# Nanobody mutations against an archaeal peptidase S24/S26A/S26B/S26C domain-containing protein

The target is an archaeal peptidase S24/S26A/S26B/S26C domain-containing protein, possibly a single domain of it: MNPQRVQISGNSMWPTFPEGTLFTLETNPKEIKEHDLVLAIHPNSSDVKIVKRIQSINGEWVFVVGDNPDPLSSDDSHNFGPIHIDNILGICTPLME

The starting nanobody, numbered sequentially rather than by an antibody scheme: QVQLVESGGGLVQAGGSLRLSCAASGFTFSTKAFGWYRQAPGKQRELVAAIYGADVKIYADFVEGRFTISRGNAKNTVYLQMNSLSVEDTAVYYCATSDGTSGDGAFAYWGQGTQVTVSS

Folding the sequences together gives this model.
């Protein structure tokens, strides 16, 4: 109902998006595609949401990654595997100043 | 038993600041999602801000950068820093947390609320 803003912390999307970056959220997108930045539910906990980039899509399964080249800085599909498309909550667009 | 206790509300002049606190007990604090909601008389309760895990915060558009949600894991407390307050922010503010069973948006446990009144 009300439009929402998403803010990240930590370094998983560094250097593309540093800690504190704000995004607008498009919920219920008609289509998602490779390289989209998405808000998703972490597959191991419904209390945890993540902002990651789609690396690949295979059927209803989406491989999401952080932009940070350090593998220890991002808890993403390298750790938990691809996620089901139903866990994608929306597309994030950076809020430019 | 899950308990949430809000504090820090009160009367403040427009343009002023308040810091709300939500003391949490009865569960493992650091992994839970928390939200701040508000309800003005005659209006529906609405989301103000939420925090999901360590990495993601969500704000209602009307916040416009004036409020910040944070958590203090060492104190089992969730905070809402409210700056540049206006009369339209007058409401009872509630802290909420999930029961861990549903997807996003389903906060199951609620505090009693703390009144914030902004005078012109």
């Amino acid at each position: 109902m009300n439009p929402q803003r998403v803010q990240i912390s930590g370094n998983s999307m560094w250097p593309t998006f540093p800690e504190g970056t704000l995004f607008t959220l498009e919920t219920n997108p008609k289509e998602i595609k490779e390289h989209d930045l998405v808000l998703a539910i972490h597959p191991n906990s419904s209390d945890v949401k993540i902002v990651k980039r789609i690396q690949s899509i295979n059927g209803e399964w989406v491989f999401v990654v952080g932009d940070n080249p350090d593998p220890l800085s991002s808890d993403d599909s390298h750790n938990f595997g691809p996620i089901h498309i139903d866990n994608i909550l929306g597309i994030c667009t950076p809020l430019m100043e | 038993q899950v308990q949430l206790v809000e504090s820090g509300g009160g009367l403040v002049q427009a343009g002023g600041s308040l810091r709300l606190s939500c003391a949490a007990s009865g569960f493992t604090f650091s992994t839970k999602a928390f939200g701040w909601y508000r309800q003005a008389p005659g209006k529906q309760r609405e989301l103000v801000a939420a925090i999901y895990g360590a990495d993601v915060k969500i704000y209602a558009d009307f916040v416009e950068g004036r409020f910040t949600i944070s958590r203090g894991n060492a104190k089992n407390t969730v905070y809402l820093q409210m700056n540049s307050l206006s009369v339209e922010d007058t409401a009872v503010y509630y802290c909420a947390t999930s029961d861990g069973t549903s997807g996003d948006g389903a906060f199951a446990y609620w505090g009693q609320g703390t009144q914030v009144t902004v005078s012109s």

All structures and binding outcomes here are computed predictions, not measurements.

## Trial 1

Mutating the nanobody's Gly53 to Leu and Ile58 to Leu is predicted to weaken binding. In CDR2, Leu53 keeps glycine's backbone hydrogen bond with target Asp47 and adds packing against Asp47 and Val48, while residue 58 shifts from target Gln4 to Val6. Elsewhere, binder Ala54 loses its hydrogen bond to target Ser9, and binder Asp61 loses its hold on target Pro3. The new packing may displace the nanobody, but neither mutation can be blamed alone.

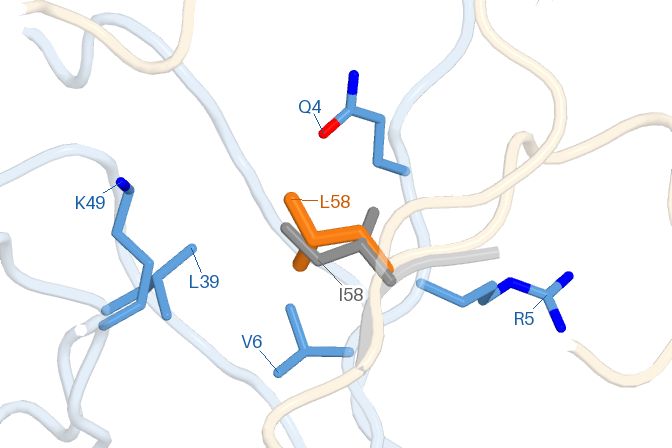
Ile58 to Leu near target Gln4, Arg5, Val6, Leu39 and Lys49, with the old side chain gray, the new one orange and the target's residues blue. The close-ups each come from a single predicted structure, whose polar contacts are dashed; the discussion ignores those that don't recur across predictions.

## Trial 2

With Tyr52 to Pro and Tyr59 to His, both in CDR2, predicted affinity falls sharply. In the parent, Tyr52 rests against target Asp47 and Lys49, and Tyr59 pairs its backbone with target Arg5. The variant cannot be placed reliably. Proline removes both an aromatic ring and a backbone NH, a plausible cost, although histidine may contribute.

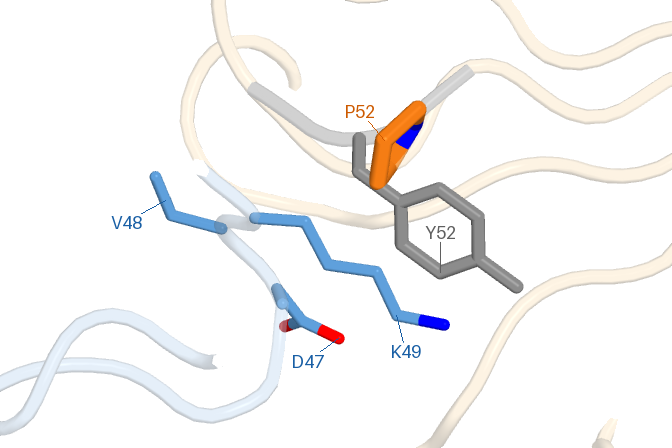
Tyr52 to Pro, laid onto the parent's pose, with target Asp47, Val48 and Lys49.

## Trial 3

Tyr52 to Gln, alone, is predicted to weaken binding greatly. No dependable pose emerges. Glutamine is flexible and polar, and probably cannot replace the broad ring that lies against target Asp47 and Lys49.

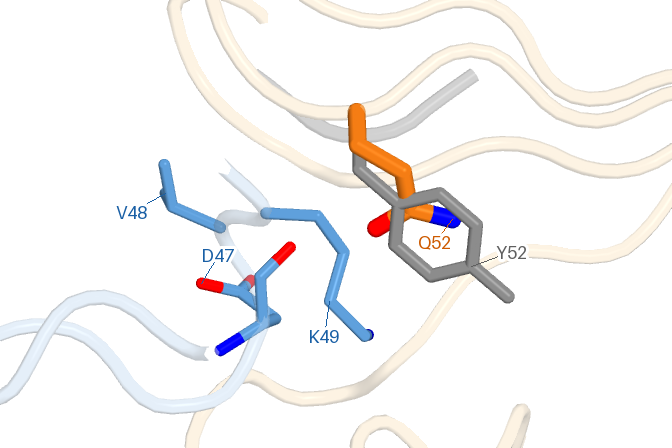
Tyr52 to Gln beside target Asp47, Val48 and Lys49.

## Trial 4

Ser102 to Arg in CDR3 leaves predicted affinity about the same. Both residues hydrogen-bond to target Ser46 through their backbone, which may be why the side chain matters little. The starting design remains the parent.

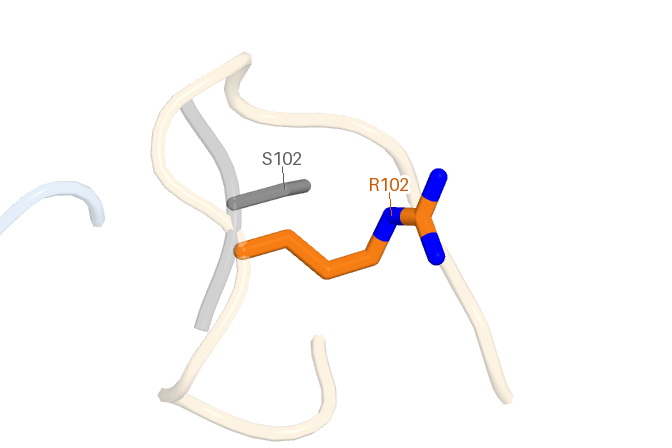
Ser102 to Arg, with no target residue close enough to draw.

## Trial 5

Changing Gly100 to Ala in CDR3 makes predicted affinity decrease steeply. Glycine only grazes target Ser46 and Asp47, and the variant has no trustworthy pose, so contacts do not explain the result. The loop may need a backbone shape that favors glycine, or lack room for even a methyl group.

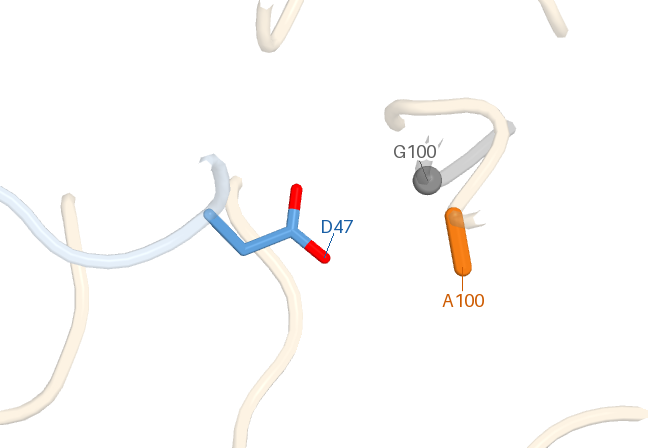
Gly100 to Ala beside target Asp47.

## Trial 6

Asp55 to Tyr together with Gly100 to Arg is predicted to weaken binding severely. The parent's Asp55, in CDR2, shares a backbone hydrogen bond with target Ser9; the variant's placement is uncertain. Given trial 5, losing Gly100 could be enough, so the tyrosine's effect is unknown.

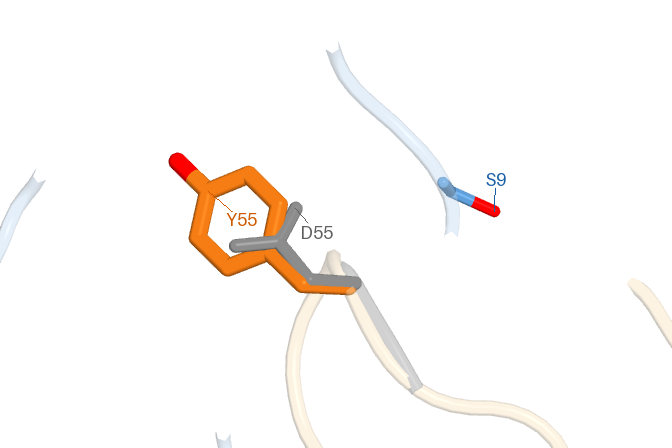
Asp55 to Tyr beside target Ser9.

## Trial 7

When Gly53 to Gln is paired with Gly103 to Pro, predicted affinity falls a long way. Binder Gly53 bonds backbone to backbone with target Asp47, and Gly103 in CDR3 brushes target Ser46. The variant finds no convincing pose. Either mutation could restrict the shape of its loop.

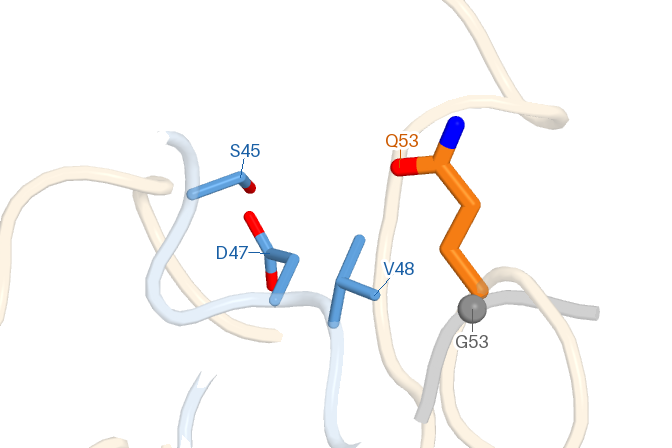
Gly53 to Gln near target Ser45, Asp47 and Val48.

## Trial 8

Gly103 to Arg is predicted to strengthen binding. Where glycine hardly reaches target Ser46, arginine hydrogen-bonds to Asn87 in a target helix. Binder Gly100 also gains a backbone hydrogen bond to target Ser46, while binder Ala54 loses its bond to target Ser9. A long hydrogen-bond donor seems to suit this polar patch, and it may also settle CDR3. This variant becomes the parent.

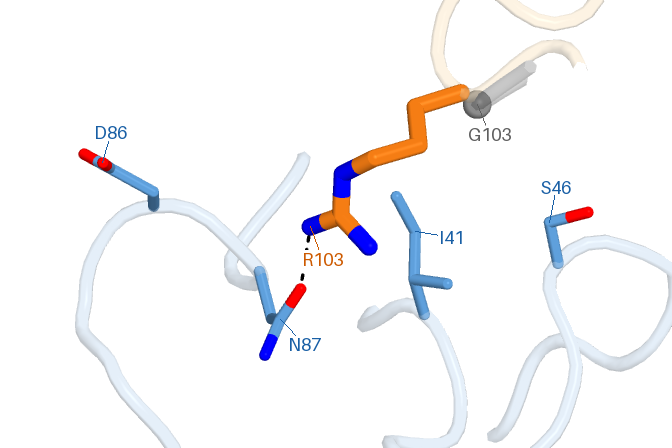
Gly103 to Arg with target Ile41, Ser46, Asp86 and Asn87.

## Trial 9

With Tyr52 to Asp, predicted affinity decreases greatly. The complex cannot be modelled with confidence. Like proline and glutamine, aspartate lacks the aromatic ring that covers target Asp47 and Lys49, and its negative charge may also repel Asp47.

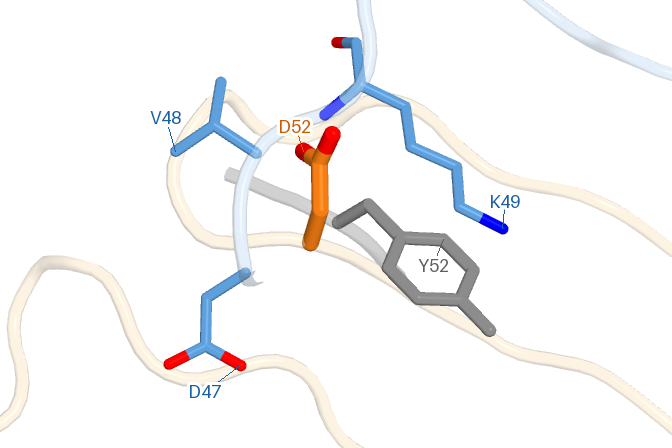
Tyr52 to Asp, laid onto the parent's pose, with target Asp47, Val48 and Lys49.

## Trial 10

Lys57 to Leu in CDR2 leaves predicted affinity essentially unchanged. The backbone hydrogen bond with target Gln7 survives and leucine adds packing there, but binder Arg103 loses its bond to target Asn87. These changes may cancel, or each may matter little. The parent keeps Lys57.

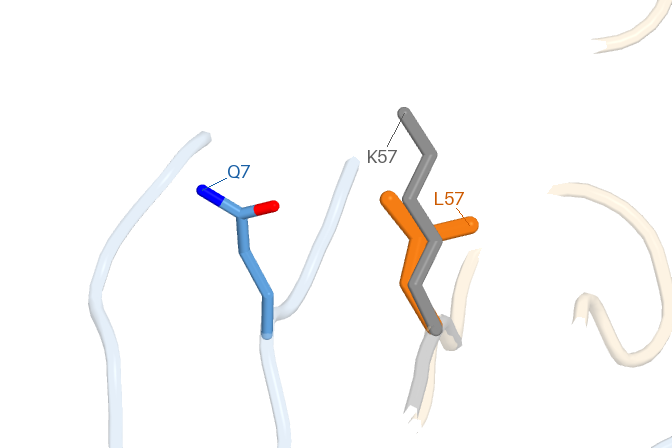
Lys57 to Leu beside target Gln7.

## Trial 11

Combining Ser102 to Tyr with Arg103 to Met is predicted to weaken binding drastically. In the parent, Ser102 only skims target Ser46, while Arg103 bonds to target Asn87. Methionine's side chain cannot donate a hydrogen bond and tyrosine may crowd the loop, but the variant's pose is unresolved and the effects cannot be separated.

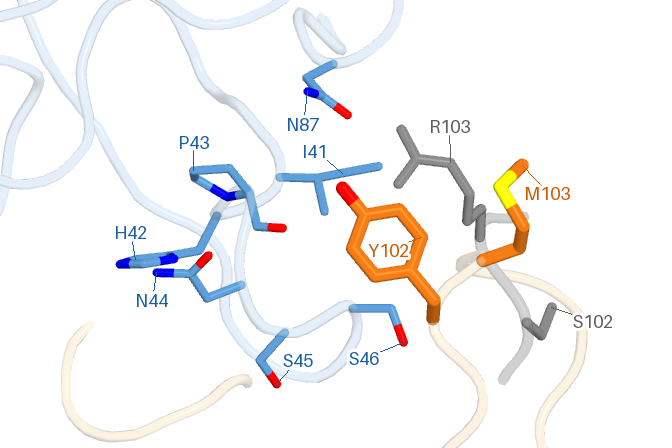
Ser102 to Tyr and Arg103 to Met, laid onto the parent's pose, with target Ile41, His42, Pro43, Asn44, Ser45, Ser46 and Asn87.

## Trial 12

After Ala33 to Asn in CDR1, predicted affinity falls steeply. Alanine sits against target Asp47, and the asparagine variant has no reliable placement. The space beside this target loop is probably too tight for a larger, polar group.

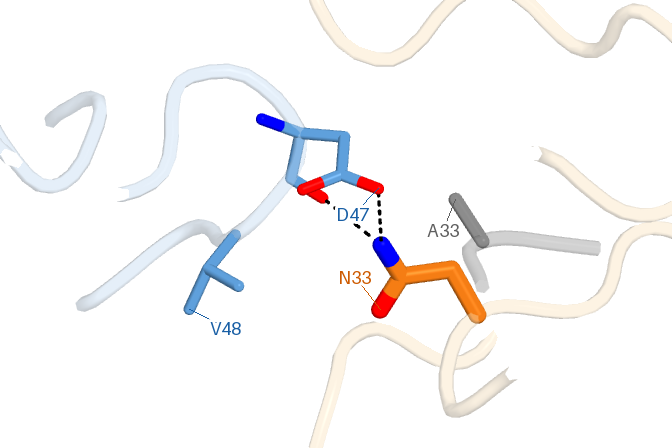
Ala33 to Asn near target Asp47 and Val48.

## Trial 13

Ser98 to His in CDR3 brings a large decrease in predicted affinity. Serine hydrogen-bonds to target Asp47, and a small hydroxyl is a natural partner for a carboxylate. Histidine yields no credible pose, perhaps because its ring cannot fit the same geometry.

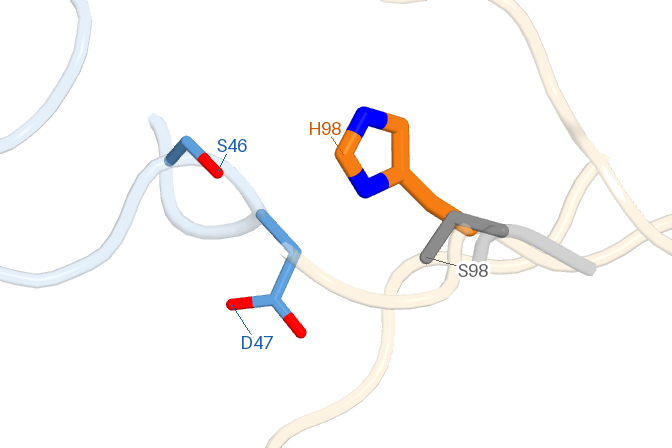
Ser98 to His near target Ser46 and Asp47.

## Trial 14

Ser102 to Arg, now next to Arg103, leaves predicted affinity about level. Serine and arginine alike make only glancing contact with target Ser46, so the added charge appears to find no partner. Ser102 stays.

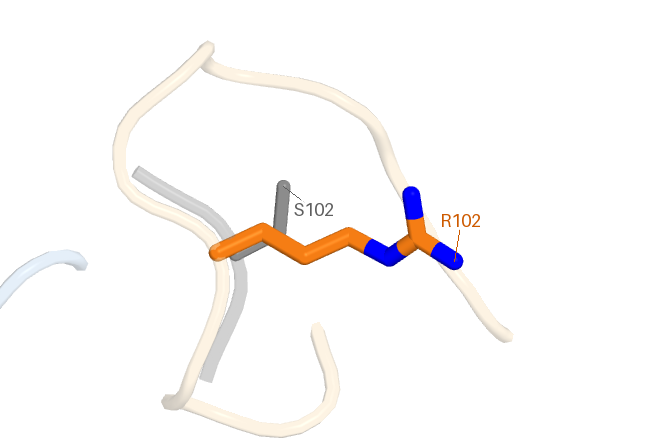
Ser102 to Arg, with no target residue within drawing range.

## Trial 15

With Ala54 to Pro in CDR2, predicted affinity rises. The parent's alanine scarcely meets target Ser9, whereas proline's backbone hydrogen-bonds to it, restoring the contact lost in trial 8. Proline's ring may hold the turn in a shape that presents its carbonyl to the serine. The mutation joins Arg103 in the parent.

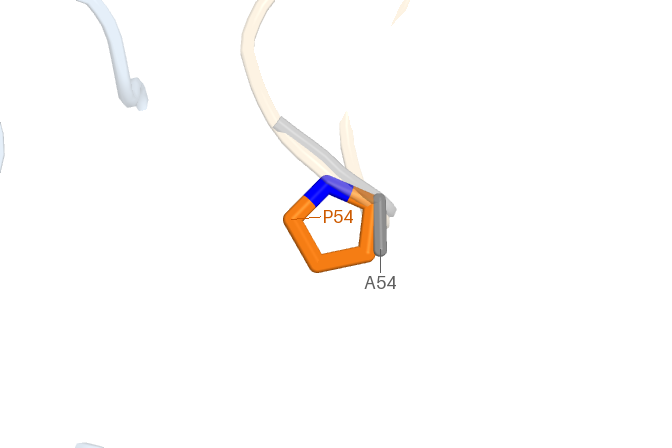
Ala54 to Pro, with no target residue near enough to draw.

## Trial 16

Ile58 to Phe is predicted to weaken binding. Isoleucine lies against target Gln4, and phenylalanine keeps that contact while reaching target Val6 and Leu39. The wider packing does not explain the loss. Leucine also reached Val6 in the double mutant of trial 1, so isoleucine's compact, beta-branched shape may simply fit this strand better.

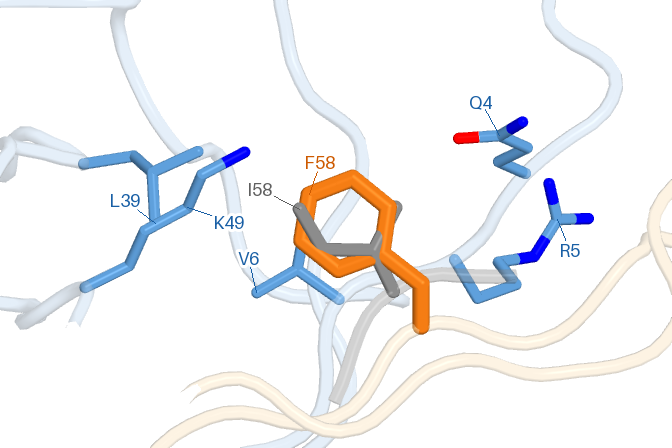
Ile58 to Phe among target Gln4, Arg5, Val6, Leu39 and Lys49.

## Trial 17

Lys32 to Arg and Phe34 to Leu, both in CDR1, together increase predicted affinity. Residue 32 stays at the fringe of target Asp47, and residue 34 has no consistent target contact before or after. Between them, binder Ala33 gains a backbone hydrogen bond to Asp47, while the backbone bond to target Ser46 passes from binder Gly100 to Ser102. The benefit looks indirect, perhaps through loop positioning, and neither mutation can take sole credit. Both are carried forward.

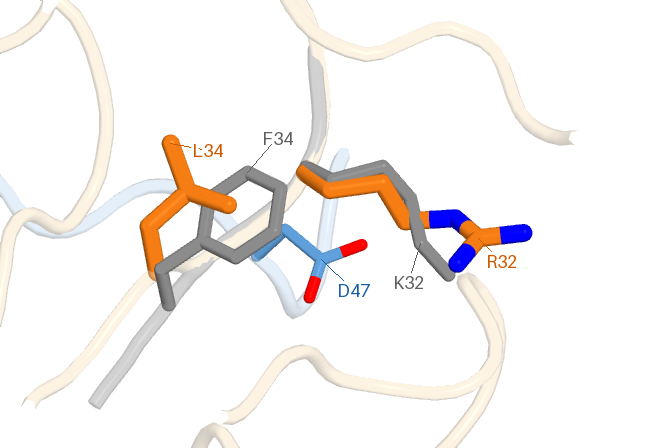
Lys32 to Arg and Phe34 to Leu with target Asp47.

## Trial 18

On this parent, Ser102 to Arg again leaves predicted affinity steady. The backbone hydrogen bond to target Ser46 persists with either side chain, as in trial 4, and serine is retained.

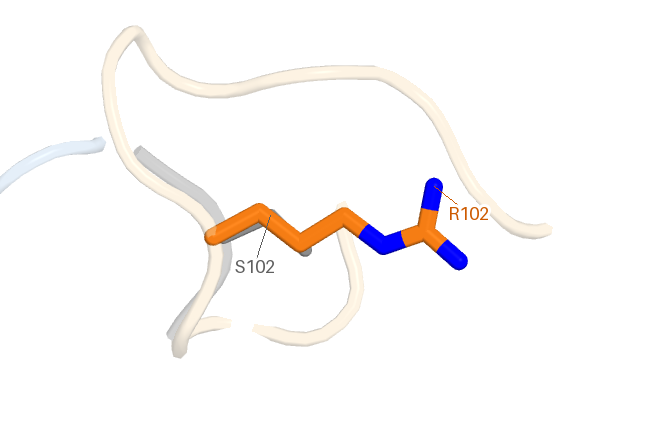
Ser102 to Arg, with no target residue close enough to appear.

## The best design and what the target favors

The best design is the variant from trial 17: QVQLVESGGGLVQAGGSLRLSCAASGFTFSTRALGWYRQAPGKQRELVAAIYGPDVKIYADFVEGRFTISRGNAKNTVYLQMNSLSVEDTAVYYCATSDGTSRDGAFAYWGQGTQVTVSS

It carries Lys32 to Arg, Phe34 to Leu, Ala54 to Pro and Gly103 to Arg. Its predicted affinity is far higher than the starting design's, and its interface is modelled with confidence.

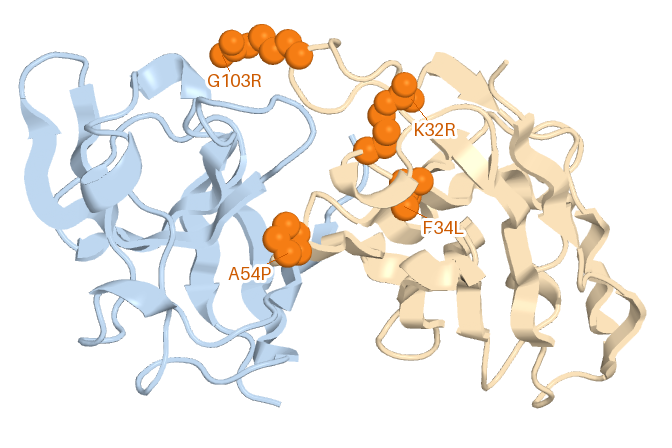
The whole final complex, with the target pale blue, the binder pale orange and the side chains that differ from the start as orange spheres.

The predictions favor backbone pairing along the target's N-terminal stretch: binder Asp55, Lys57, Tyr59 and Asp61 bond to target Ser9, Gln7, Arg5 and Pro3, respectively. In the framework, Asp61 adds a salt bridge with target Arg5, and Glu46 hydrogen-bonds to target Asn2. Compact hydrophobic side chains line this pairing, with binder Val56 against target Leu39, Lys49 and Ile50, and binder Ile58 against target Gln4.

Around the target's Ser46 and Asp47, the predictions favor small binder residues: Ala33, Gly100 and the hydroxyl-bearing Ser98. Nearby they favor aromatic Tyr52, which packs against target Lys49 and pairs with its backbone. Position 103 benefits from arginine, which reaches target Asn87 and the backbone of Asp86. Arg32 with Leu34 may help by shaping a loop, as may Pro54, whose bond to target Ser9 is not evident in the final model.

The changes to avoid, by these predictions, are removing the ring at 52, enlarging 33, 98 or 100, and putting phenylalanine at 58. Leucine at 57 and arginine at 102, where the backbone makes the hydrogen bond, are tolerated but bring no predicted gain.